Client: The target is a diguanylate cyclase from Pseudomonadota, with this sequence: MPVWAALNAVRDGSARITHYIATWFDISARKADEQRISHLAQHDVRTDLPNRALCVERLRLALQQADRHKRRLAVLFIDLDRFKNINDSLGHHIGDAVLRSVSSQLQRGVRSGDTVSRMGGDEFVVILNQP

The starting binder is this nanobody: QVQLVETGGGLVQAGGSLRLSCAASGNLSGVNRLGWYRQAPGKQRELVAAIYILDVILYADSVQGRFTISRDNAKNAVYLQMNSLTPEDTAVYFCNARILRDRRTGDTDDYWGQGTQVTVSS

Backbone model:
Amino acid sequence: MPVWAALNAVRDGSARITHYIATWFDISARKADEQRISHLAQHDVRTDLPNRALCVERLRLALQQADRHKRRLAVLFIDLDRFKNINDSLGHHIGDAVLRSVSSQLQRGVRSGDTVSRMGGDEFVVILNQP
Amino acid sequence: QVQLVETGGGLVQAGGSLRLSCAASGNLSGVNRLGWYRQAPGKQRELVAAIYILDVILYADSVQGRFTISRDNAKNAVYLQMNSLTPEDTAVYFCNARILRDRRTGDTDDYWGQGTQVTVSS
């Protein structure tokens, strides 16, 4: 349990310590809120995948590492065929289910160091660091 | 709002070259894809070349090595240099920009120009 604690000496008029006061409080709720805000800023609300901003950051880092180590990486730019037609004819809740299904399938196809992201609309980007 | 206007199409003999220009008006911040599509009569529109995030560029196999896409951010423009043209390159060429409108919901806007005709005679 994360806590913040302080110990303070109480002094009399001659600067002699008479007693101590200990203060503590639980910062777990503050930590959870900070993590939730960061997650919402970096992840797509429909699929929970990294969003465009996080994808750009991860791709920049991956390109730097690949260049530094003289390794190749692969980047897949994936569009869903006819996704707008699915939304228009079958409704947005069906379209959202399609996005989540594709997200799950892509995540099963990659390793823990790889990135699967949704850029928006029907666009996904997959970064494969060691193809 | 973004508006895209293509210029540079025309008639050219096989083996020739053309340079297409796409002038954009409006804010291209958040662009996911900026590039060129084409549609020949009776065929579906297909990607020719695109600039993605971090200037990652992709070409269709049929144009790789012959076409070059570029952009000029100061002029808010994207270009397609087309060399070694063949009659199979005959199509209407469209400029496209896909822009993330809402980072939270992932809503995007797709903008298209009206197209410019490219005709390659044998």

Consultant: All structures and outcomes here are computed rather than measured, with each change judged from a predicted interface.

Client: Numbering sequentially along each chain, what does L54P do in the binder's CDR2?

Consultant: It is predicted to bind far worse than the starting design. Leu54 lies against Val56, Leu59 and Arg60 on a target helix, and with proline there the binder has no reliable placement. Proline has less reach and restricts the backbone, either of which could upset that fit.

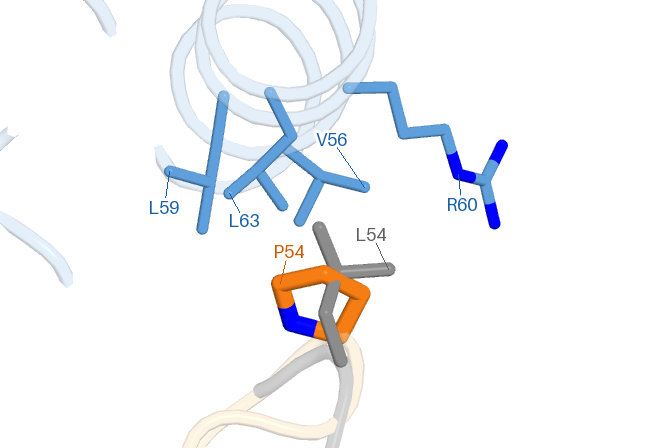
L54P is shown with the old side chain in gray, the new one in orange, and target Val56, Leu59, Arg60 and Leu63 in blue. Only one of the repeated predictions is pictured each time, with dashes for its possible hydrogen bonds; the discussion ignores those that don't recur across predictions.

Client: What about G106A, in CDR3?

Consultant: The modelled interface improves, and this mutant becomes the running best. Both glycine and alanine form a backbone-to-backbone hydrogen bond with target Gly121, so the contacts don't explain the gain. Alanine is less flexible and may help hold the loop in a shape suited to that bond.

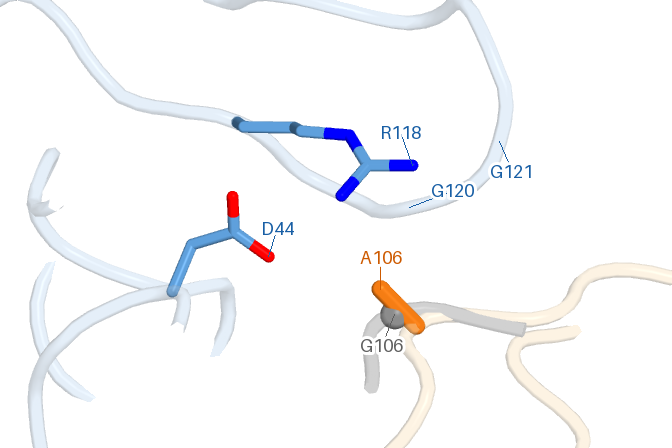
G106A is shown beside target Asp44, Arg118, Gly120 and Gly121.

Client: With Ala106 carried forward, how does Y52W in CDR2 fare?

Consultant: That mutant is expected to be a much weaker binder. Tyr52 rests on target Phe77, while tryptophan also reaches the target's Leu59, Val75, Met119 and Val125. However, binder Asn32 loses its packing against Met119 and its hydrogen bond to target Glu123. The larger ring seems to gain its contacts at the expense of CDR1.

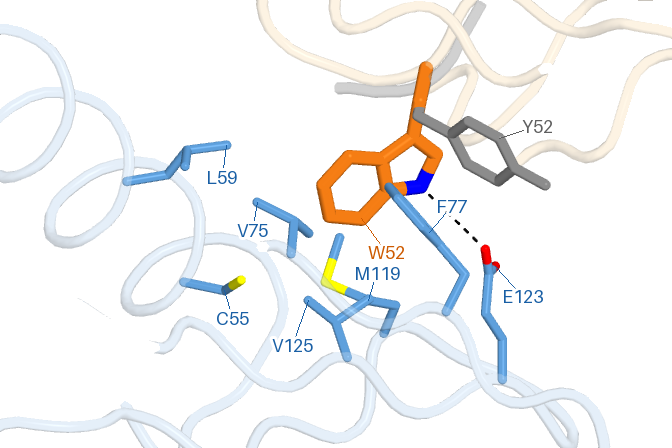
Y52W appears among target Cys55, Leu59, Val75, Phe77, Met119, Glu123 and Val125.

Client: And the neighboring change, I53A?

Consultant: It is predicted to be very harmful. Ile53 sits against a hydrophobic patch formed by the target's Val56, Leu59 and Met119, where helix meets strand. With alanine, no convincing complex emerges, probably because a methyl group covers too little of that patch.

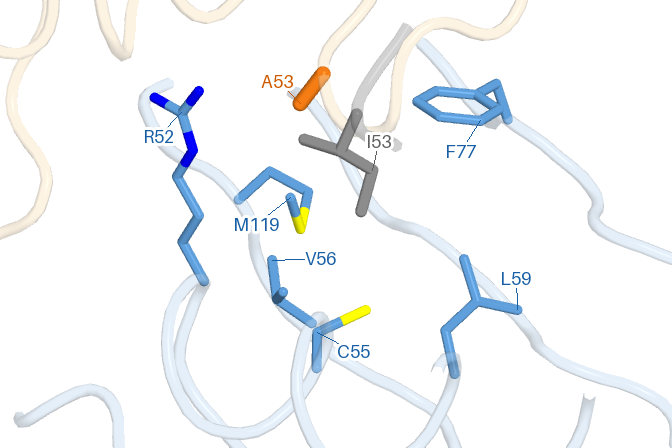
I53A is shown with target Arg52, Cys55, Val56, Leu59, Phe77 and Met119.

Client: What happens with L58A, further along CDR2?

Consultant: The change is predicted to be harmless, but brings no clear gain and isn't kept. Leu58 leans on target Phe77, whereas alanine makes no lasting contact with the target. That packing appears dispensable, perhaps because the binder's Tyr52 and Val56 also meet the same ring.

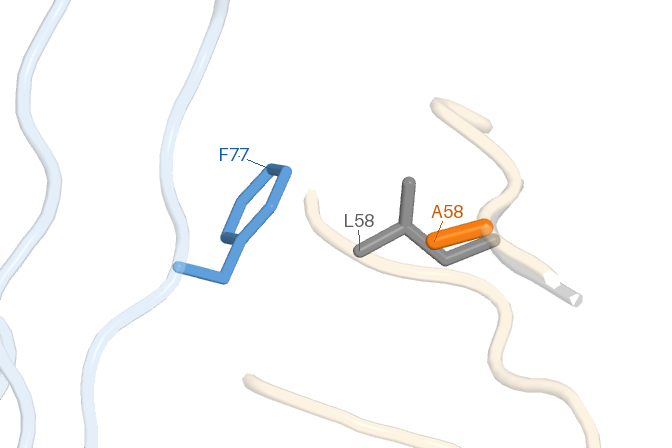
L58A is shown near target Phe77.

Client: How about G30W/L58M/R103Y, with a change in each CDR?

Consultant: The modelled interface deteriorates sharply. In the running best, Gly30 grazes target Arg52, Leu58 contacts target Phe77, and Arg103 hydrogen-bonds to the backbone of target Ala41. The mutant cannot be placed with confidence. A bulky ring replacing glycine could crowd CDR1, and tyrosine might not preserve the arginine's bond, but no single change can be blamed.

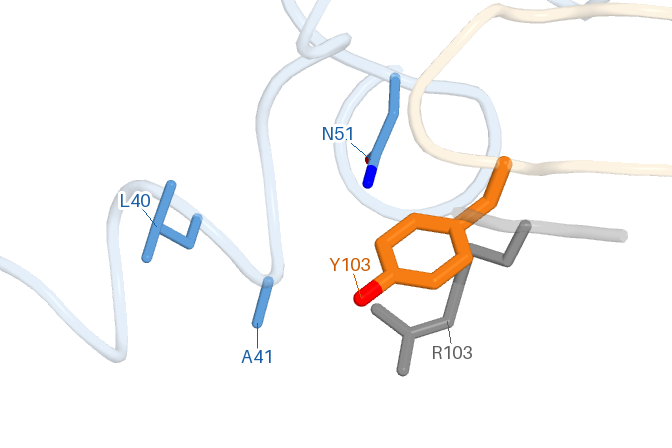
R103Y is shown near target Leu40, Ala41 and Asn51, with the mutant laid onto the earlier design's pose.

Client: What does N32S do in CDR1?

Consultant: It gives a far poorer predicted binder. Asn32 hydrogen-bonds to the target's Arg52 and Glu123 and to the backbone of Met119, and also packs against that methionine. The serine mutant has no dependable binding arrangement. Although still polar, serine is shorter and lacks the amide's separate donor and acceptor, so it probably cannot bridge those partners.

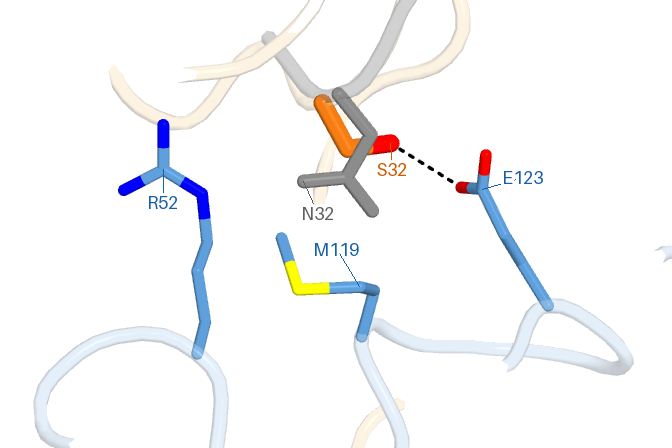
N32S is shown with target Arg52, Met119 and Glu123.

Client: And L100V, in CDR3?

Consultant: This mutant is predicted to bind much worse. Leu100 lies against target Arg52, whose side chain offers a hydrocarbon stretch as well as a charge. Valine only brushes Arg52 and target Met119, suggesting that it is too short to pack well. Binder Asp107 gains a salt bridge to target Arg46, but that evidently doesn't compensate.

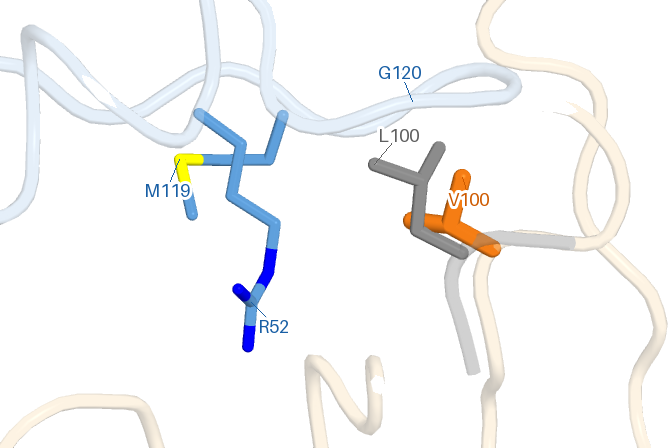
L100V appears beside target Arg52, Met119 and Gly120.

Client: What comes of R104S, in the same loop?

Consultant: Predicted binding is about the same, and the running best keeps its arginine. In that design Arg104 only skims target Val45, and serine does likewise. The long, charged side chain seems to contribute little here.

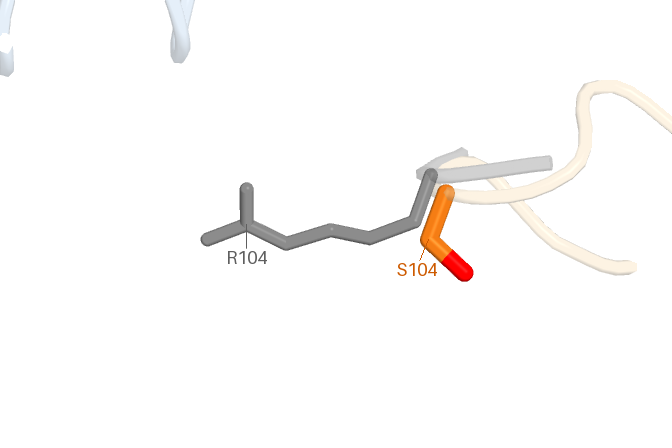
R104S is shown with no target residue close enough to be drawn.

Client: Returning to position 100, what about L100W?

Consultant: A much weaker binder is expected. Where leucine fits against target Arg52, tryptophan leaves the complex without a trustworthy arrangement, possibly because its rings need too much room. Taken with the valine result, this suggests a narrow tolerance for size and shape.

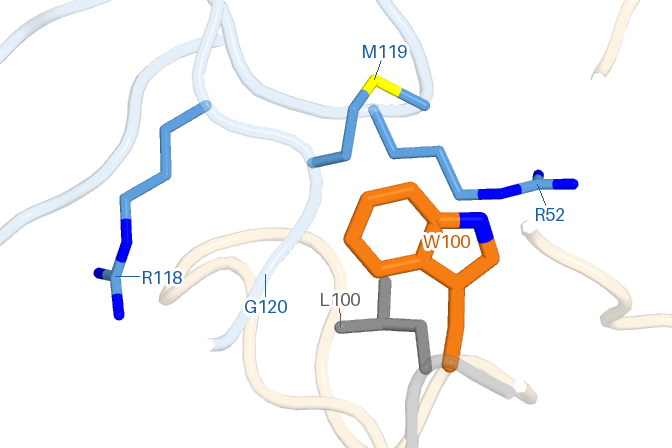
L100W is overlaid on the earlier design's pose, beside target Arg52, Arg118, Met119 and Gly120.

Client: How does L54E compare with the running best?

Consultant: The modelled interface holds roughly level, and the change isn't adopted at this point. Glutamate lies against target Val56, Leu59 and Arg60, just as leucine does. Its methylene groups can plausibly supply the packing, so a wholly hydrophobic residue seems unnecessary. Its charge might suit the nearby Arg60, though no salt bridge is modelled.

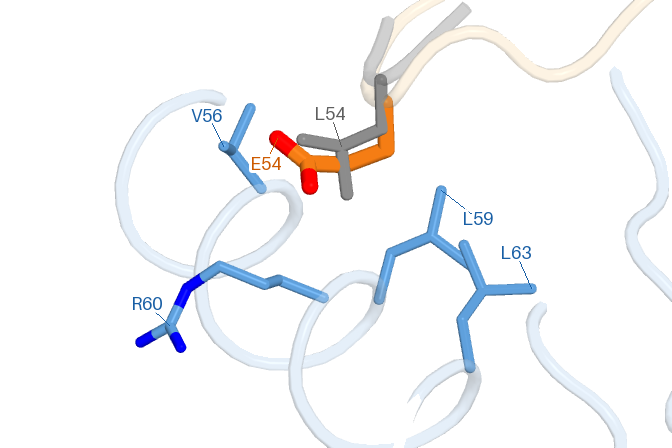
L54E is shown against target Val56, Leu59, Arg60 and Leu63.

Client: What is the effect of Y52P?

Consultant: It is predicted to be highly harmful. Proline retains tyrosine's contact with target Phe77 and adds a backbone hydrogen bond to target Arg52, but the contacts of CDR1 are rearranged. Binder Val31 loses its backbone bond to Arg52. Binder Asn32 gives up packing on target Met119 and bonding to target Glu123, and gains packing and a backbone bond with Arg52. Binder Arg33 picks up a salt bridge to Glu123. Tryptophan at position 52 costs Asn32 the same contacts, which suggests that this position influences how CDR1 sits.

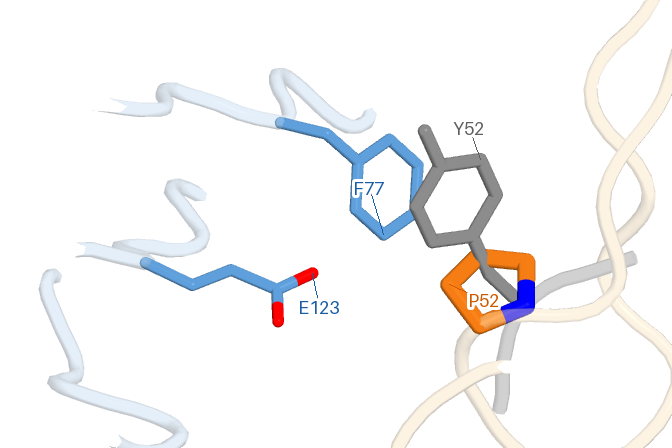
Y52P is shown with target Phe77 and Glu123.

Client: And the combination I53N/R98Y/T108I?

Consultant: That is a far poorer predicted binder, with no reliable placement on the target. Beforehand, Ile53 covers the hydrophobic patch, Arg98 in CDR3 forms salt bridges with target Asp79 and Asp122, and Thr108 rests on target Gly120. Asparagine would bring a polar group to the patch, and tyrosine removes a charge facing the acids. Both are plausible costs, but the effects of the three changes cannot be separated.

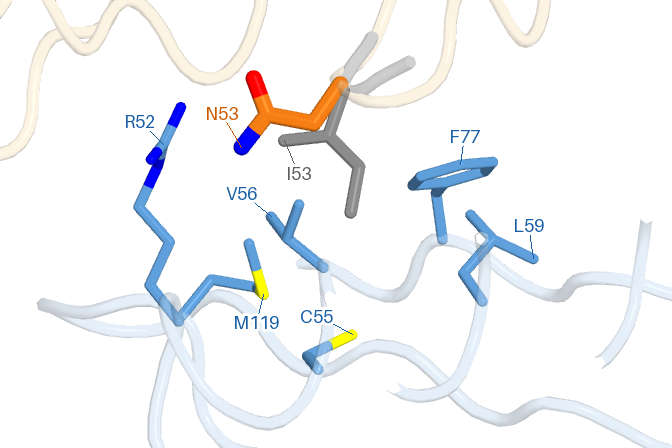
I53N is overlaid on the earlier design's pose, among target Arg52, Cys55, Val56, Leu59, Phe77 and Met119.

Client: What does L54S do?

Consultant: The modelled interface deteriorates badly. Leucine's packing along the target helix gives way to an uncertain complex. Since glutamate is tolerated, polarity alone is an unlikely cause. More probably serine, like proline, lacks the length to lie across target Val56, Leu59 and Arg60.

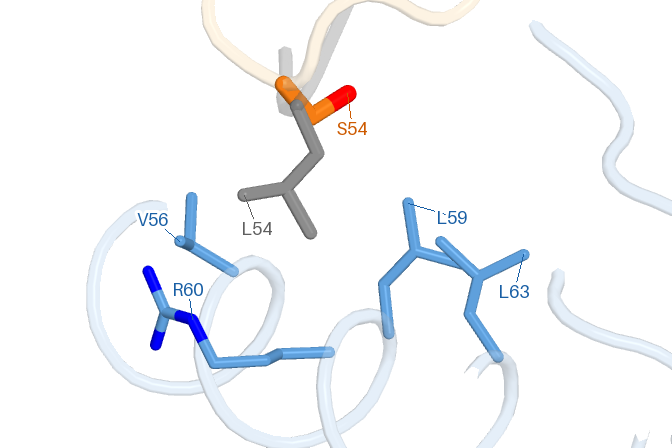
L54S is laid onto the earlier design's pose, beside target Val56, Leu59, Arg60 and Leu63.

Client: How does I53W turn out?

Consultant: It is predicted to bind far worse. Isoleucine nestles against target Val56, Leu59 and Met119, whereas the tryptophan mutant finds no convincing fit. Hydrophobic character alone appears insufficient: alanine is presumably too small for this spot and tryptophan too large.

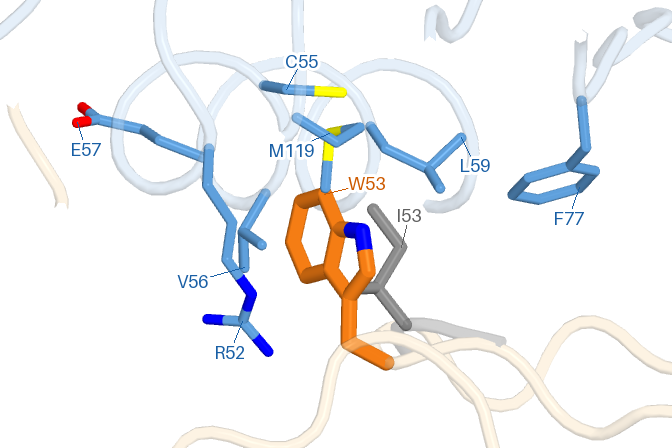
I53W is laid onto the earlier design's pose, with target Arg52, Cys55, Val56, Glu57, Leu59, Phe77 and Met119.

Client: What about Y52H/L54E/L58S, all in CDR2?

Consultant: This mutant is expected to be a stronger binder and becomes the running best. Histidine takes over tyrosine's packing on target Phe77, and glutamate keeps leucine's contacts with target Val56, Leu59 and Arg60. Ser58 gives up leucine's contact with Phe77 and makes no steady replacement.

These contacts don't explain the improvement. L54E alone is about neutral, as is shortening position 58 to alanine, which makes histidine's compact ring a candidate. But neither Y52H nor L58S appears alone, so the credit belongs to the combination.

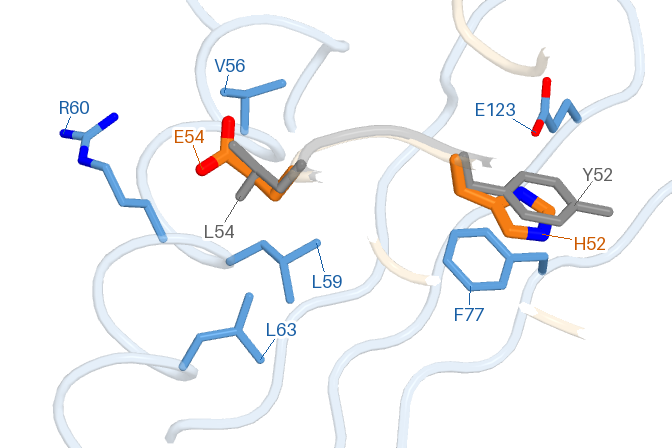
L54E and Y52H are shown with target Val56, Leu59, Arg60, Leu63, Phe77 and Glu123.

Client: Which design is best overall?

Consultant: The one carrying Y52H/L54E/L58S/G106A. It is predicted to bind far better than the starting nanobody, and its interface is modelled with confidence. Its sequence is: QVQLVETGGGLVQAGGSLRLSCAASGNLSGVNRLGWYRQAPGKQRELVAAIHIEDVISYADSVQGRFTISRDNAKNAVYLQMNSLTPEDTAVYFCNARILRDRRTADTDDYWGQGTQVTVSS

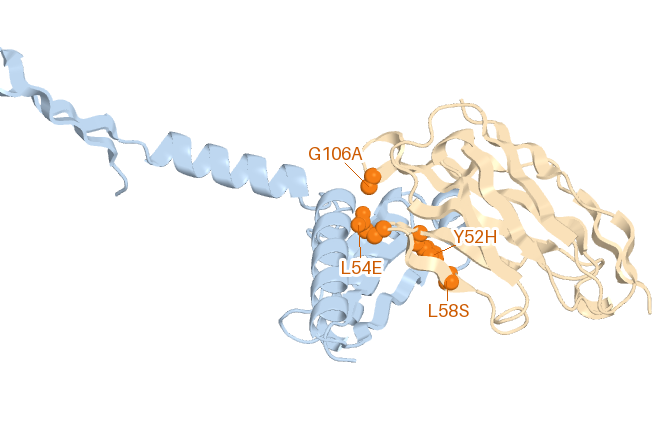
The whole final complex shows the target in pale blue and the binder in pale orange, with side chains that differ from the start as orange spheres.

Client: So what does this target want from a binder?

Consultant: The predictions favor closely fitted packing beside a polar network. For packing, they favor medium-sized aliphatic side chains: binder Ile53 on target Val56, Leu59 and Met119, and binder Leu100 on target Arg52. Binder position 54 appears to need enough length to lie along the helix, which leucine and glutamate both offer. Position 52 suits a single aromatic ring, histidine or tyrosine, meeting target Phe77 alongside binder Val56.

On the polar side, they favor the amide of binder Asn32, linking target Arg52 and the Met119 backbone. The binder's Arg33 pairs with target Asp79, and its Arg98 with target Asp79, Asp122 and Glu123, so positive charge looks worth keeping, although neither arginine is changed alone. Alanine is preferred to glycine at binder position 106, where the backbone meets target Gly121, while positions 58 and 104 tolerate small side chains.

The predictions argue against proline at binder positions 52 and 54, tryptophan at 52, 53 and 100, and shorter side chains at 32, 53, 54 and 100. Extra contacts at one position are worth seeking only if the neighboring loops keep their fit.